User: How does a binder grip a site made mostly of exposed strands and small polar side chains, where water competes for every hydrogen bond? My target is a phosphotransferase system HPr family protein from Lachnospiraceae, and the binder is a nanobody.

Target: MEKQVVVGSSSGTYPKPISLLVQTASRFDSSIYLQKGSQTINVKSIVGVLGICLKSGDEITLYTSGRDEENALNRIEGFLSKM

Starting nanobody: QVQLVESGGGLVQTGGSLRLSCAASGRTFSLNRMGWFRQAPGKEREFVSSILLEEGIRFYANSVKGRFTISRDNAKNTVYLQMNSLKAEDTAVYYCAASLEENLNFDDEDEYDYWGQGTQVTVSS

Computed backbone of the complex, before any changes:
Amino acid sequence: MEKQVVVGSSSGTYPKPISLLVQTASRFDSSIYLQKGSQTINVKSIVGVLGICLKSGDEITLYTSGRDEENALNRIEGFLSKM
Amino acid sequence: QVQLVESGGGLVQTGGSLRLSCAASGRTFSLNRMGWFRQAPGKEREFVSSILLEEGIRFYANSVKGRFTISRDNAKNTVYLQMNSLKAEDTAVYYCAASLEENLNFDDEDEYDYWGQGTQVTVSS
């Protein structure tokens, strides 16, 4: 599955840590990749997620593939929309 | 190491089709992605398409979207580039490339670890 997502901001007191994104993604069986421009990273990789430097307003494409791909897509999209 | 061998290049008329193949051999289990670059005379080498070998996720340059399709046969460690609706500007040497990295800029040739020798595609009117 594939979806375009605009990275958002959290209305909470603290921004969500990148480590929580990686932990959340890692609970799914499906592969999860994120594209920003020509940059692609595995969302289960802390090195990848740190290297892509996600910011509010970034336009990205989210890719999921596997048995729980729809659940993975929805959960990670929800996370990225309110970082 | 890994060796990449391209085949399927040739001469074709505008509007025609060709299918390129790239066979990988050696330590192929470590490869994360394979793809295609091309270089026309007097131009920089440019990205065409790539595929994540396990996931099957595909990427395309804007200039080839809707006309080119990348595919894989992981059992044979082979990727294919189906090129349809060929135009004169598609004339180039096409290079197969492979990368060990899962996190990269897919259109940056410096991110690819292994390269084939290239196969000529010539599109004539």

Reply: It has to match those polar groups and cover the available nonpolar surface. Initially, the nanobody's CDR2 loop lies against target Y33 and Y63, while CDR3 hydrogen-bonds along target S38 to N42. Numbering is sequential along each chain, not by an antibody scheme. All structures and effects on binding here are computed, not measured.

User: How does L52→Y/I57→V affect the bound state?

Reply: It is predicted to destabilise it greatly. Binder L52 and I57 both rest on target Y33, and I57 also meets target Y63. The variant has no reliable placement. Crowding by tyrosine or lost packing with valine could be responsible, but the edits cannot be separated.

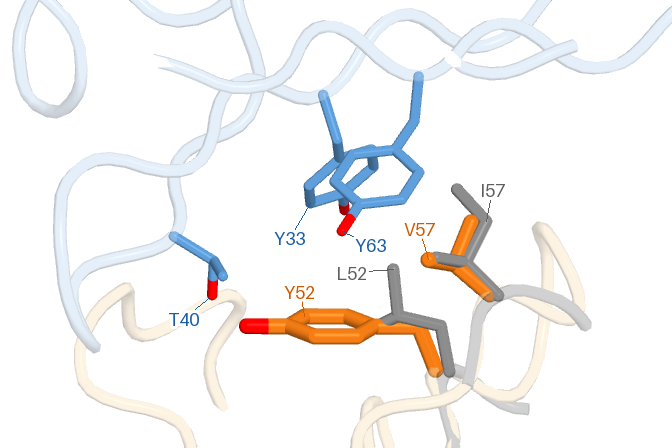
L52→Y/I57→V is laid onto the earlier pose, with old side chains gray, new ones orange, and target Y33, T40 and Y63 blue. Throughout, dashed lines are the polar contacts of just the one model drawn; the text goes by what most predictions agree on, which may be fewer bonds.

User: Is the F59→W variant worse at binding than the starting design?

Reply: No, they are predicted to be comparable, so the start stays. Phenylalanine lies against target Q35, T40 and Y63. Tryptophan keeps the packing on the latter two and hydrogen-bonds to Q35 and Y63, perhaps only repaying the cost of displacing water.

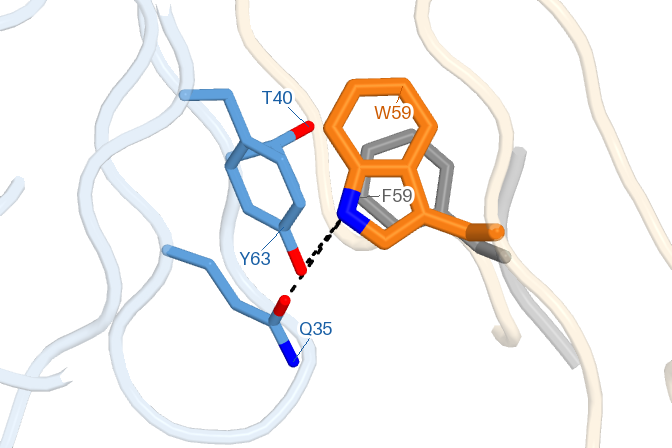
F59→W is shown with target Q35, T40 and Y63.

User: Which binds more tightly, F59→W/E101→R or the starting design?

Reply: The variant, by prediction, and both edits carry forward. W59 makes the contacts just described, while binder D107 loses its packing on target S38. Since tryptophan alone changes little, E101→R appears to matter, by itself or in combination. Neither residue at 101 touches the target steadily, so contacts do not explain the gain.

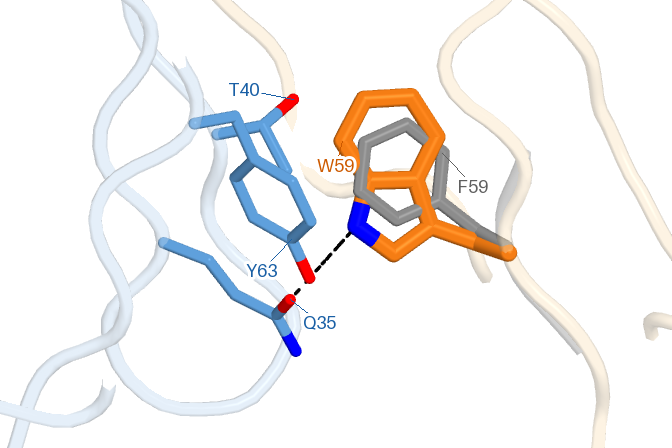
The F59→W edit of this pair appears with target Q35, T40 and Y63.

User: What does L52→F/E102→L do to the strength of the complex?

Reply: It sharply weakens the modelled complex, leaving no dependable pose. In the best design so far, L52 sits on target Y33, and E102 only grazes target Y33, T40 to N42, and S45. Either the added bulk or the lost polarity might be unwelcome.

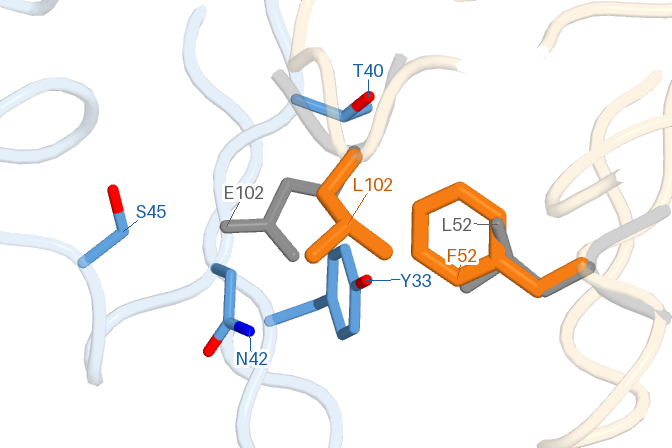
L52→F/E102→L is overlaid on the earlier pose beside target Y33, T40, N42 and S45.

User: Does I57→T retain less affinity than the best design so far?

Reply: Yes, far less is predicted. Isoleucine covers target Y33 and Y63, and with threonine the binder cannot be placed with confidence. Those aromatic rings probably need a larger, less polar partner.

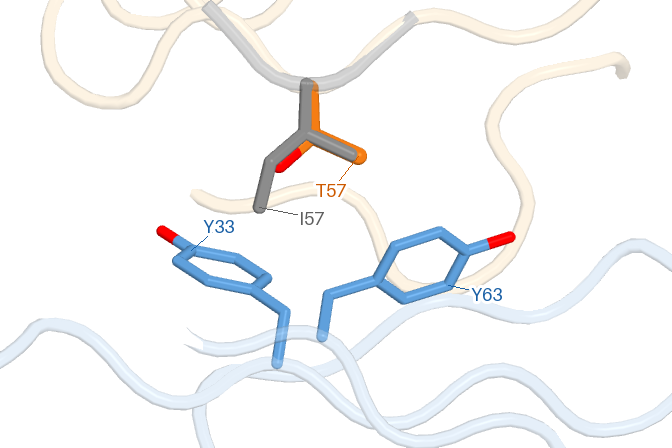
I57→T is laid onto the earlier pose near target Y33 and Y63.

User: How would you characterise the impact of D110→N on the bound state?

Reply: Its computed stability is essentially unaltered, and the edit is set aside. Neither aspartate nor its neutral counterpart makes a lasting target contact from this CDR3 position.

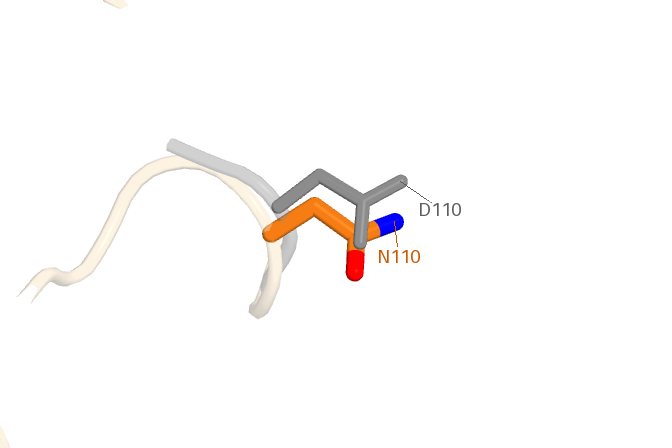
D110→N is shown with no target residue close enough to draw.

User: Is L104→Y worse at binding than the best design so far?

Reply: Yes, it is predicted to be much worse. Binder L104 hydrogen-bonds to target T40 through its backbone, and the variant has no convincing pose. Tyrosine offers the same backbone groups, so its bulky ring may disturb the loop that presents them.

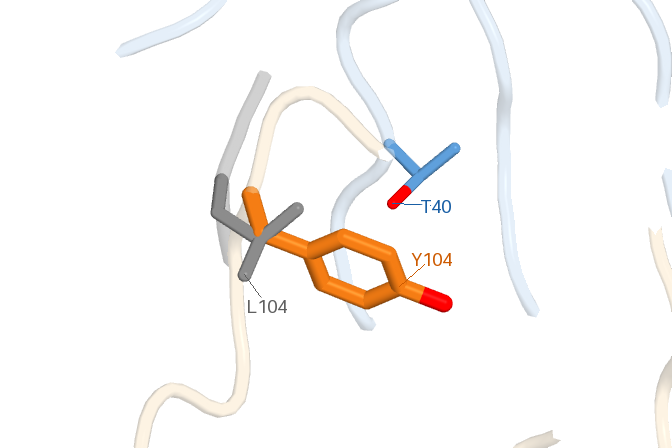
L104→Y is shown with target T40.

User: Which holds the target more tightly, E102→K or the best design so far?

Reply: The best design so far, by a wide predicted margin. Glutamate only brushes the target, whereas lysine settles on target Y33. Binder E55 gains a hydrogen bond to that tyrosine, but N103 loses target S45 and G48, and N105 loses its bond to target S38. The long, positive side chain may displace CDR3.

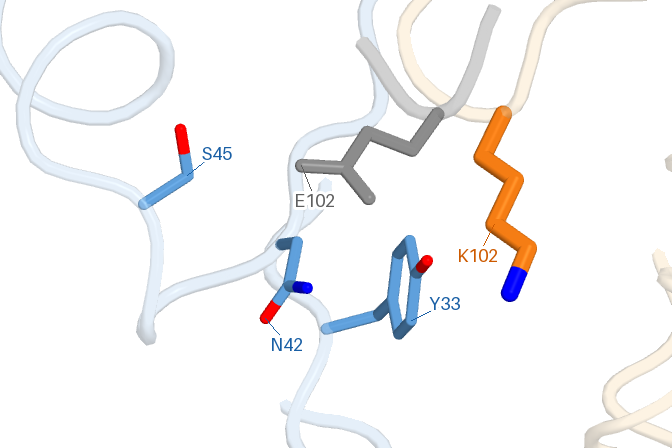
E102→K appears with target Y33, N42 and S45.

User: Is the N103→L version a better binder?

Reply: No, it is expected to be far poorer. Asparagine fits against target I41 and G48 while hydrogen-bonding to target S45 and the N42 backbone. Leucine is similar in size but cannot make side-chain hydrogen bonds, which probably explains why no clear pose emerges.

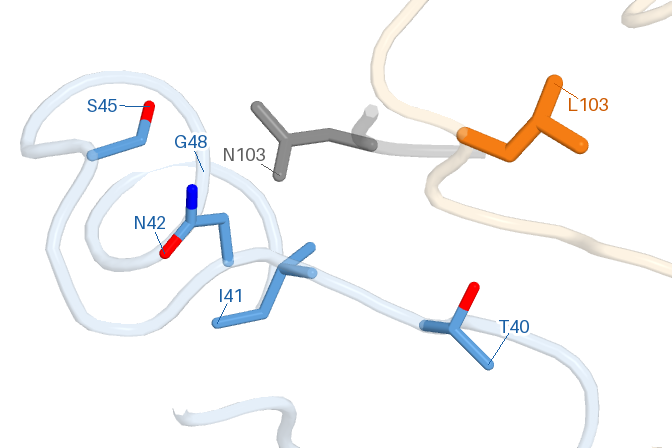
N103→L is overlaid on the earlier pose with target T40, I41, N42, S45 and G48.

User: What does E55→T/D110→N do to the complex?

Reply: It strengthens it in the prediction, and both edits are kept. Position 55 trades packing on target S31 and Y33 for target S65. Binder I57 leaves target Y33, while binder N32 gains a hydrogen bond to it. N110 still has no steady contact and changes little alone, so the shorter threonine probably drives the gain.

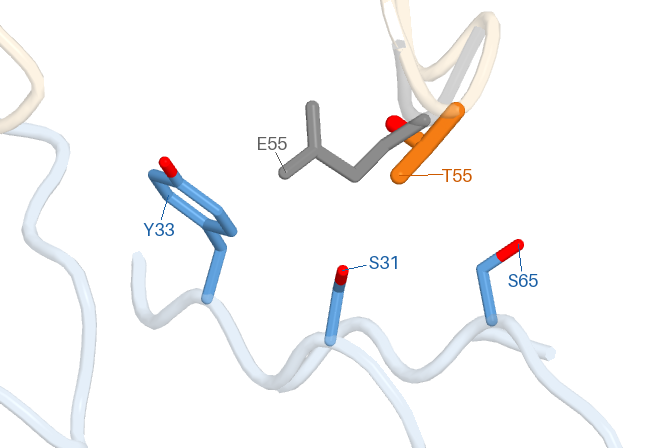
E55→T is shown with target S31, Y33 and S65.

User: Does L52→F/N103→F retain less affinity than that design?

Reply: Yes, its predicted affinity is much lower, and its placement is uncertain. L52 normally meets target Y33, and N103 bonds to target N42 and S45. Phenylalanine cannot replace those bonds, though either edit could contribute.

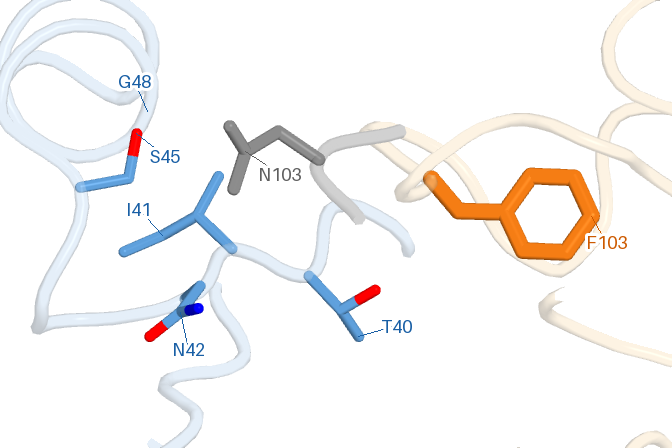
N103→F appears with target T40, I41, N42, S45 and G48.

User: How does L52→G/L104→T affect the bound state?

Reply: The modelled state is strongly destabilised. Glycine gives up the packing on target Y33, while T104 preserves the backbone bonds to target T40. Binder T55 shifts from target S65 to Y33, and binder N32 and W59 lose their bonds to target Y33 and Y63, respectively. This suggests that L52 supports its neighbours, although its edit is not isolated.

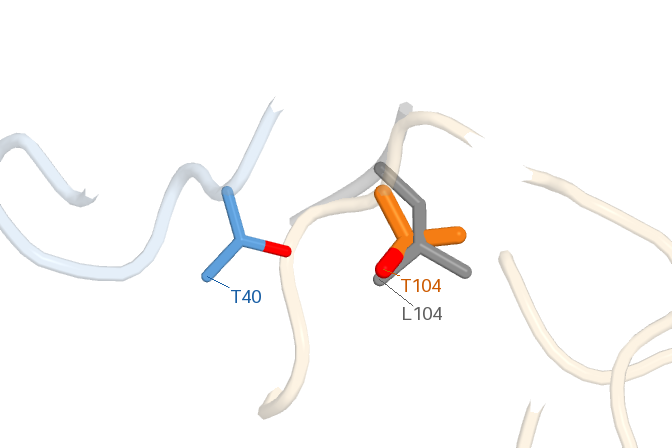
L104→T is shown with target T40.

User: Is D107→T worse at binding than the best design so far?

Reply: No, it is predicted to be better, and it carries forward. Threonine keeps aspartate's hydrogen bond to target S38 and also packs against it, although binder N105 stops packing on target Q39. A neutral hydroxyl with a methyl group may be easier to bury here than a carboxylate.

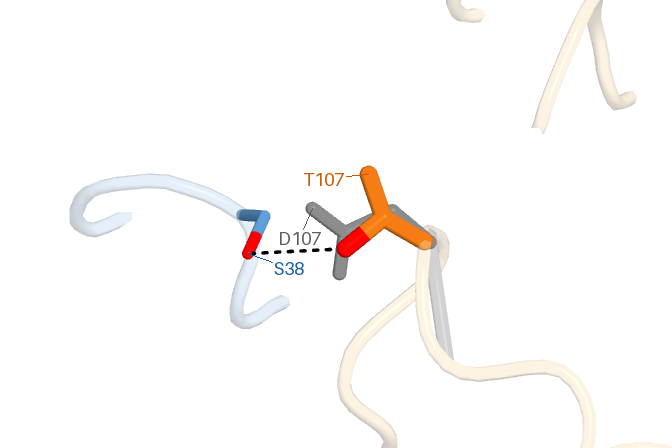
D107→T is shown with target S38.

User: Between N32→S and that design, which binds more tightly?

Reply: The design with N32 does, according to the prediction. Serine, presumably too short, loses the hydrogen bond from CDR1 to target Y33. Binder T55 also leaves target S65, and N105 loses its bond to target S38.

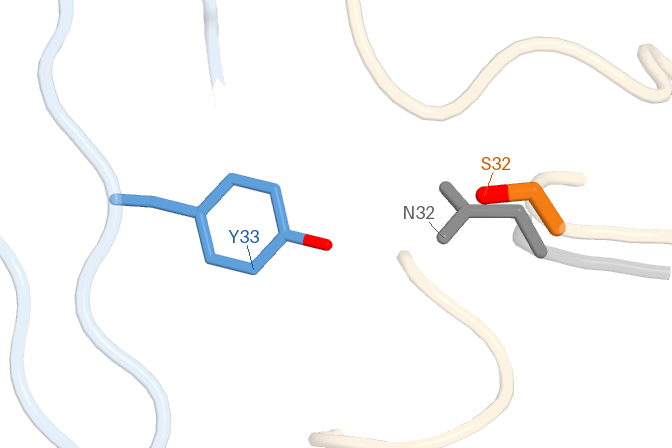
N32→S appears with target Y33.

User: Does I57→W/E102→I make a better binder?

Reply: No, it is computed to be on par and is not kept. Tryptophan extends position 57's packing from target Y63 and S65 to S31, Y33 and T64 as well. I102 touches target N42 without glutamate's hydrogen bond. Among other shifts, binder E54 gains a bond to target S31 and binder N32 loses its bond to target Y33. Gains and losses may cancel.

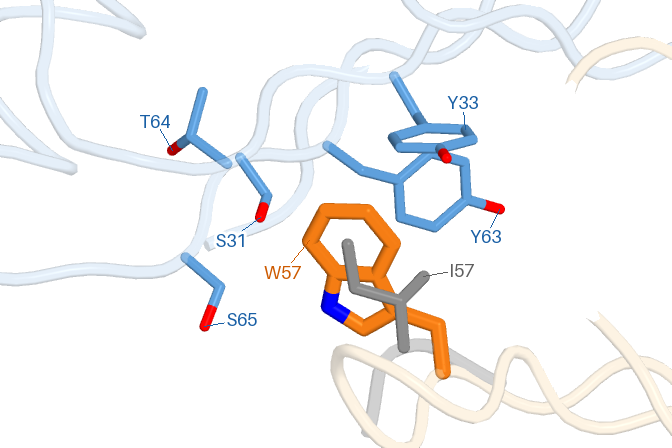
I57→W is shown with target S31, Y33, Y63, T64 and S65.

User: What does T55→K/I57→E do to binding strength?

Reply: It greatly weakens predicted binding, with no trustworthy pose. T55 and I57 together cover target S65 and Y63. Burying charges there is probably costly, though neither edit can be singled out.

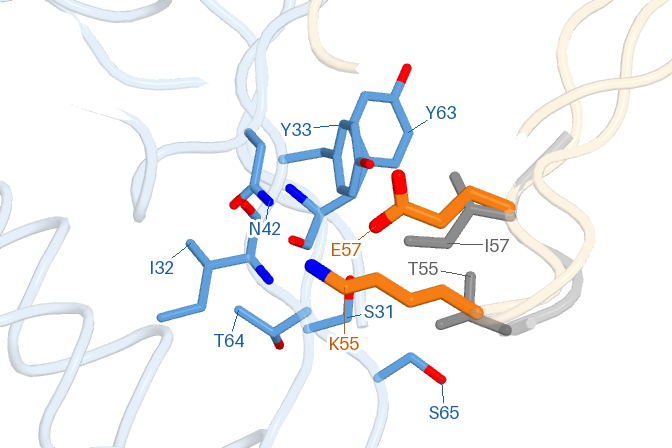
T55→K/I57→E is laid onto the earlier pose near target S31, Y33, Y63 and S65.

User: Does L104→I/N105→R retain less affinity?

Reply: No, about the same is expected, so the best design so far stays. I104 keeps the backbone-to-backbone bond with target T40 but loses the other bond to it. Arginine preserves asparagine's contacts with target S38 and adds packing and a hydrogen bond at target Q39, without a net benefit for the pair.

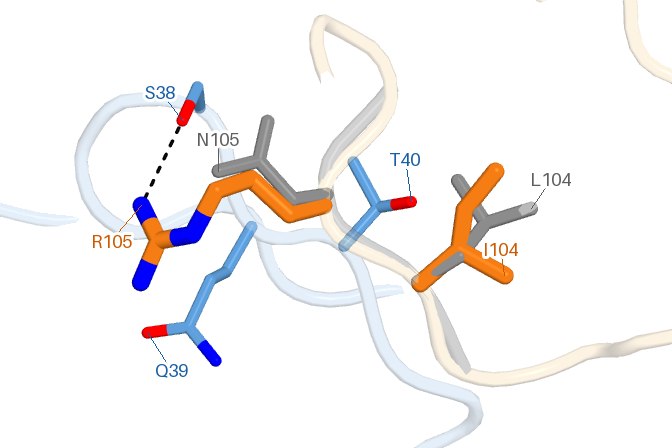
L104→I/N105→R appears with target S38, Q39 and T40.

User: What is the impact of T55→L/N103→M on the bound state?

Reply: A large destabilisation is predicted. Position 55 moves from target S65 to S31 and Y33, where binder E54 gains hydrogen bonds. Methionine lies against target I41, G48 and G51 but lacks asparagine's bonds to N42 and S45. Binder W59 also loses target Y63, and E102 its bond to target N42. The new contacts apparently cannot compensate.

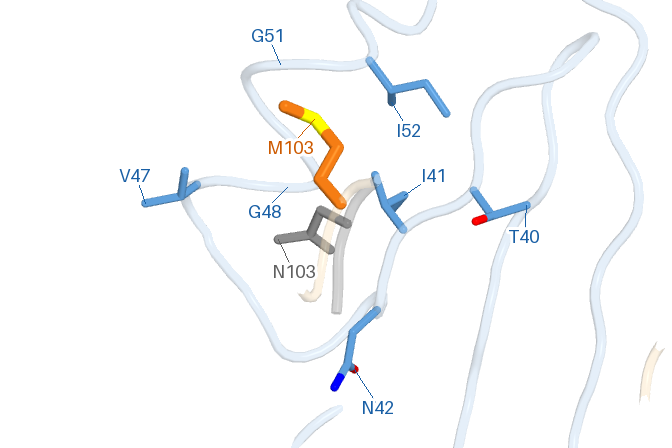
N103→M is shown with target residues including I41, N42, G48 and G51.

User: Is I57→F/N103→Y worse at binding than the best design so far?

Reply: Yes, far worse in the prediction. F57 keeps target Y63 and S65 and adds T64. Y103 still meets target I41 and G48, but the bonds to N42 and S45 disappear. Given N103→L, that loss is the likelier cause.

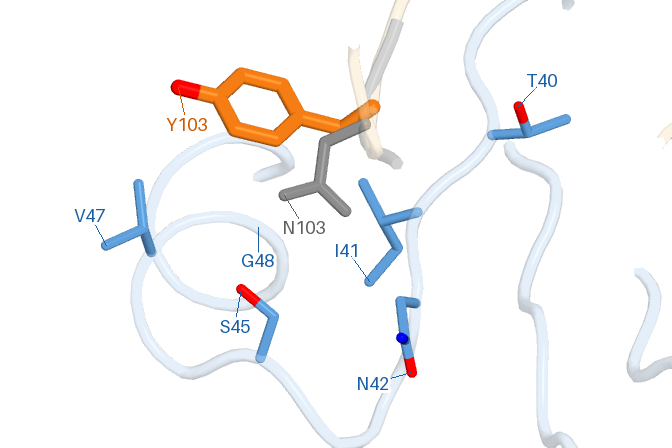
N103→Y is shown with target residues including I41, N42, S45 and G48.

User: Which design is best overall?

Reply: The one carrying E55→T/F59→W/E101→R/D107→T/D110→N, which is predicted to bind far better than the start, with a confidently modelled interface.

Final nanobody: QVQLVESGGGLVQTGGSLRLSCAASGRTFSLNRMGWFRQAPGKEREFVSSILLETGIRWYANSVKGRFTISRDNAKNTVYLQMNSLKAEDTAVYYCAASLRENLNFTDENEYDYWGQGTQVTVSS

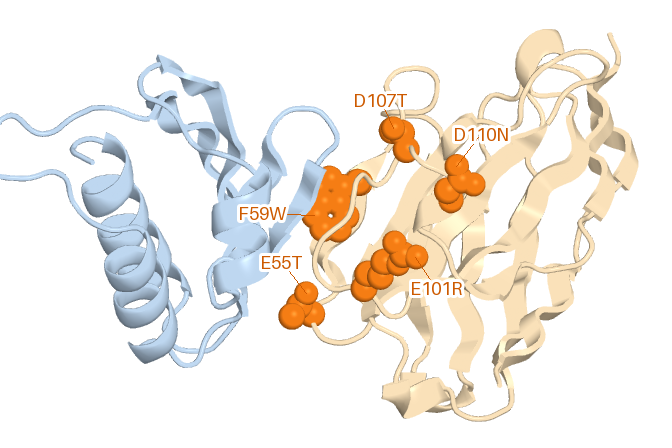
The final complex has the target in pale blue, the binder in pale orange, and side chains that differ from the start as orange spheres.

User: What does this target want from a binder?

Reply: The predictions favor a CDR3 whose backbone, at 104 and 106, pairs with target T40 and S38. Around it they favor asparagine at 103, bonding to target N42 and S45, and threonine at 107 against target S38. Near the target's tyrosines, they favor leucine at binder position 52, a sizeable nonpolar residue at 57, an aromatic at 59, asparagine at 32 and probably threonine at 55. Arginine at 101 seems helpful alongside W59, for reasons the contacts do not reveal.

They argue against replacing the amide at 103 with a hydrophobic group, and against threonine at 57, lysine at 102 and tyrosine at 104. Aromatics or glycine at 52 also look unfavorable, though only paired edits support that. Extra packing appears to be a poor trade for the hydrogen bonds at 103.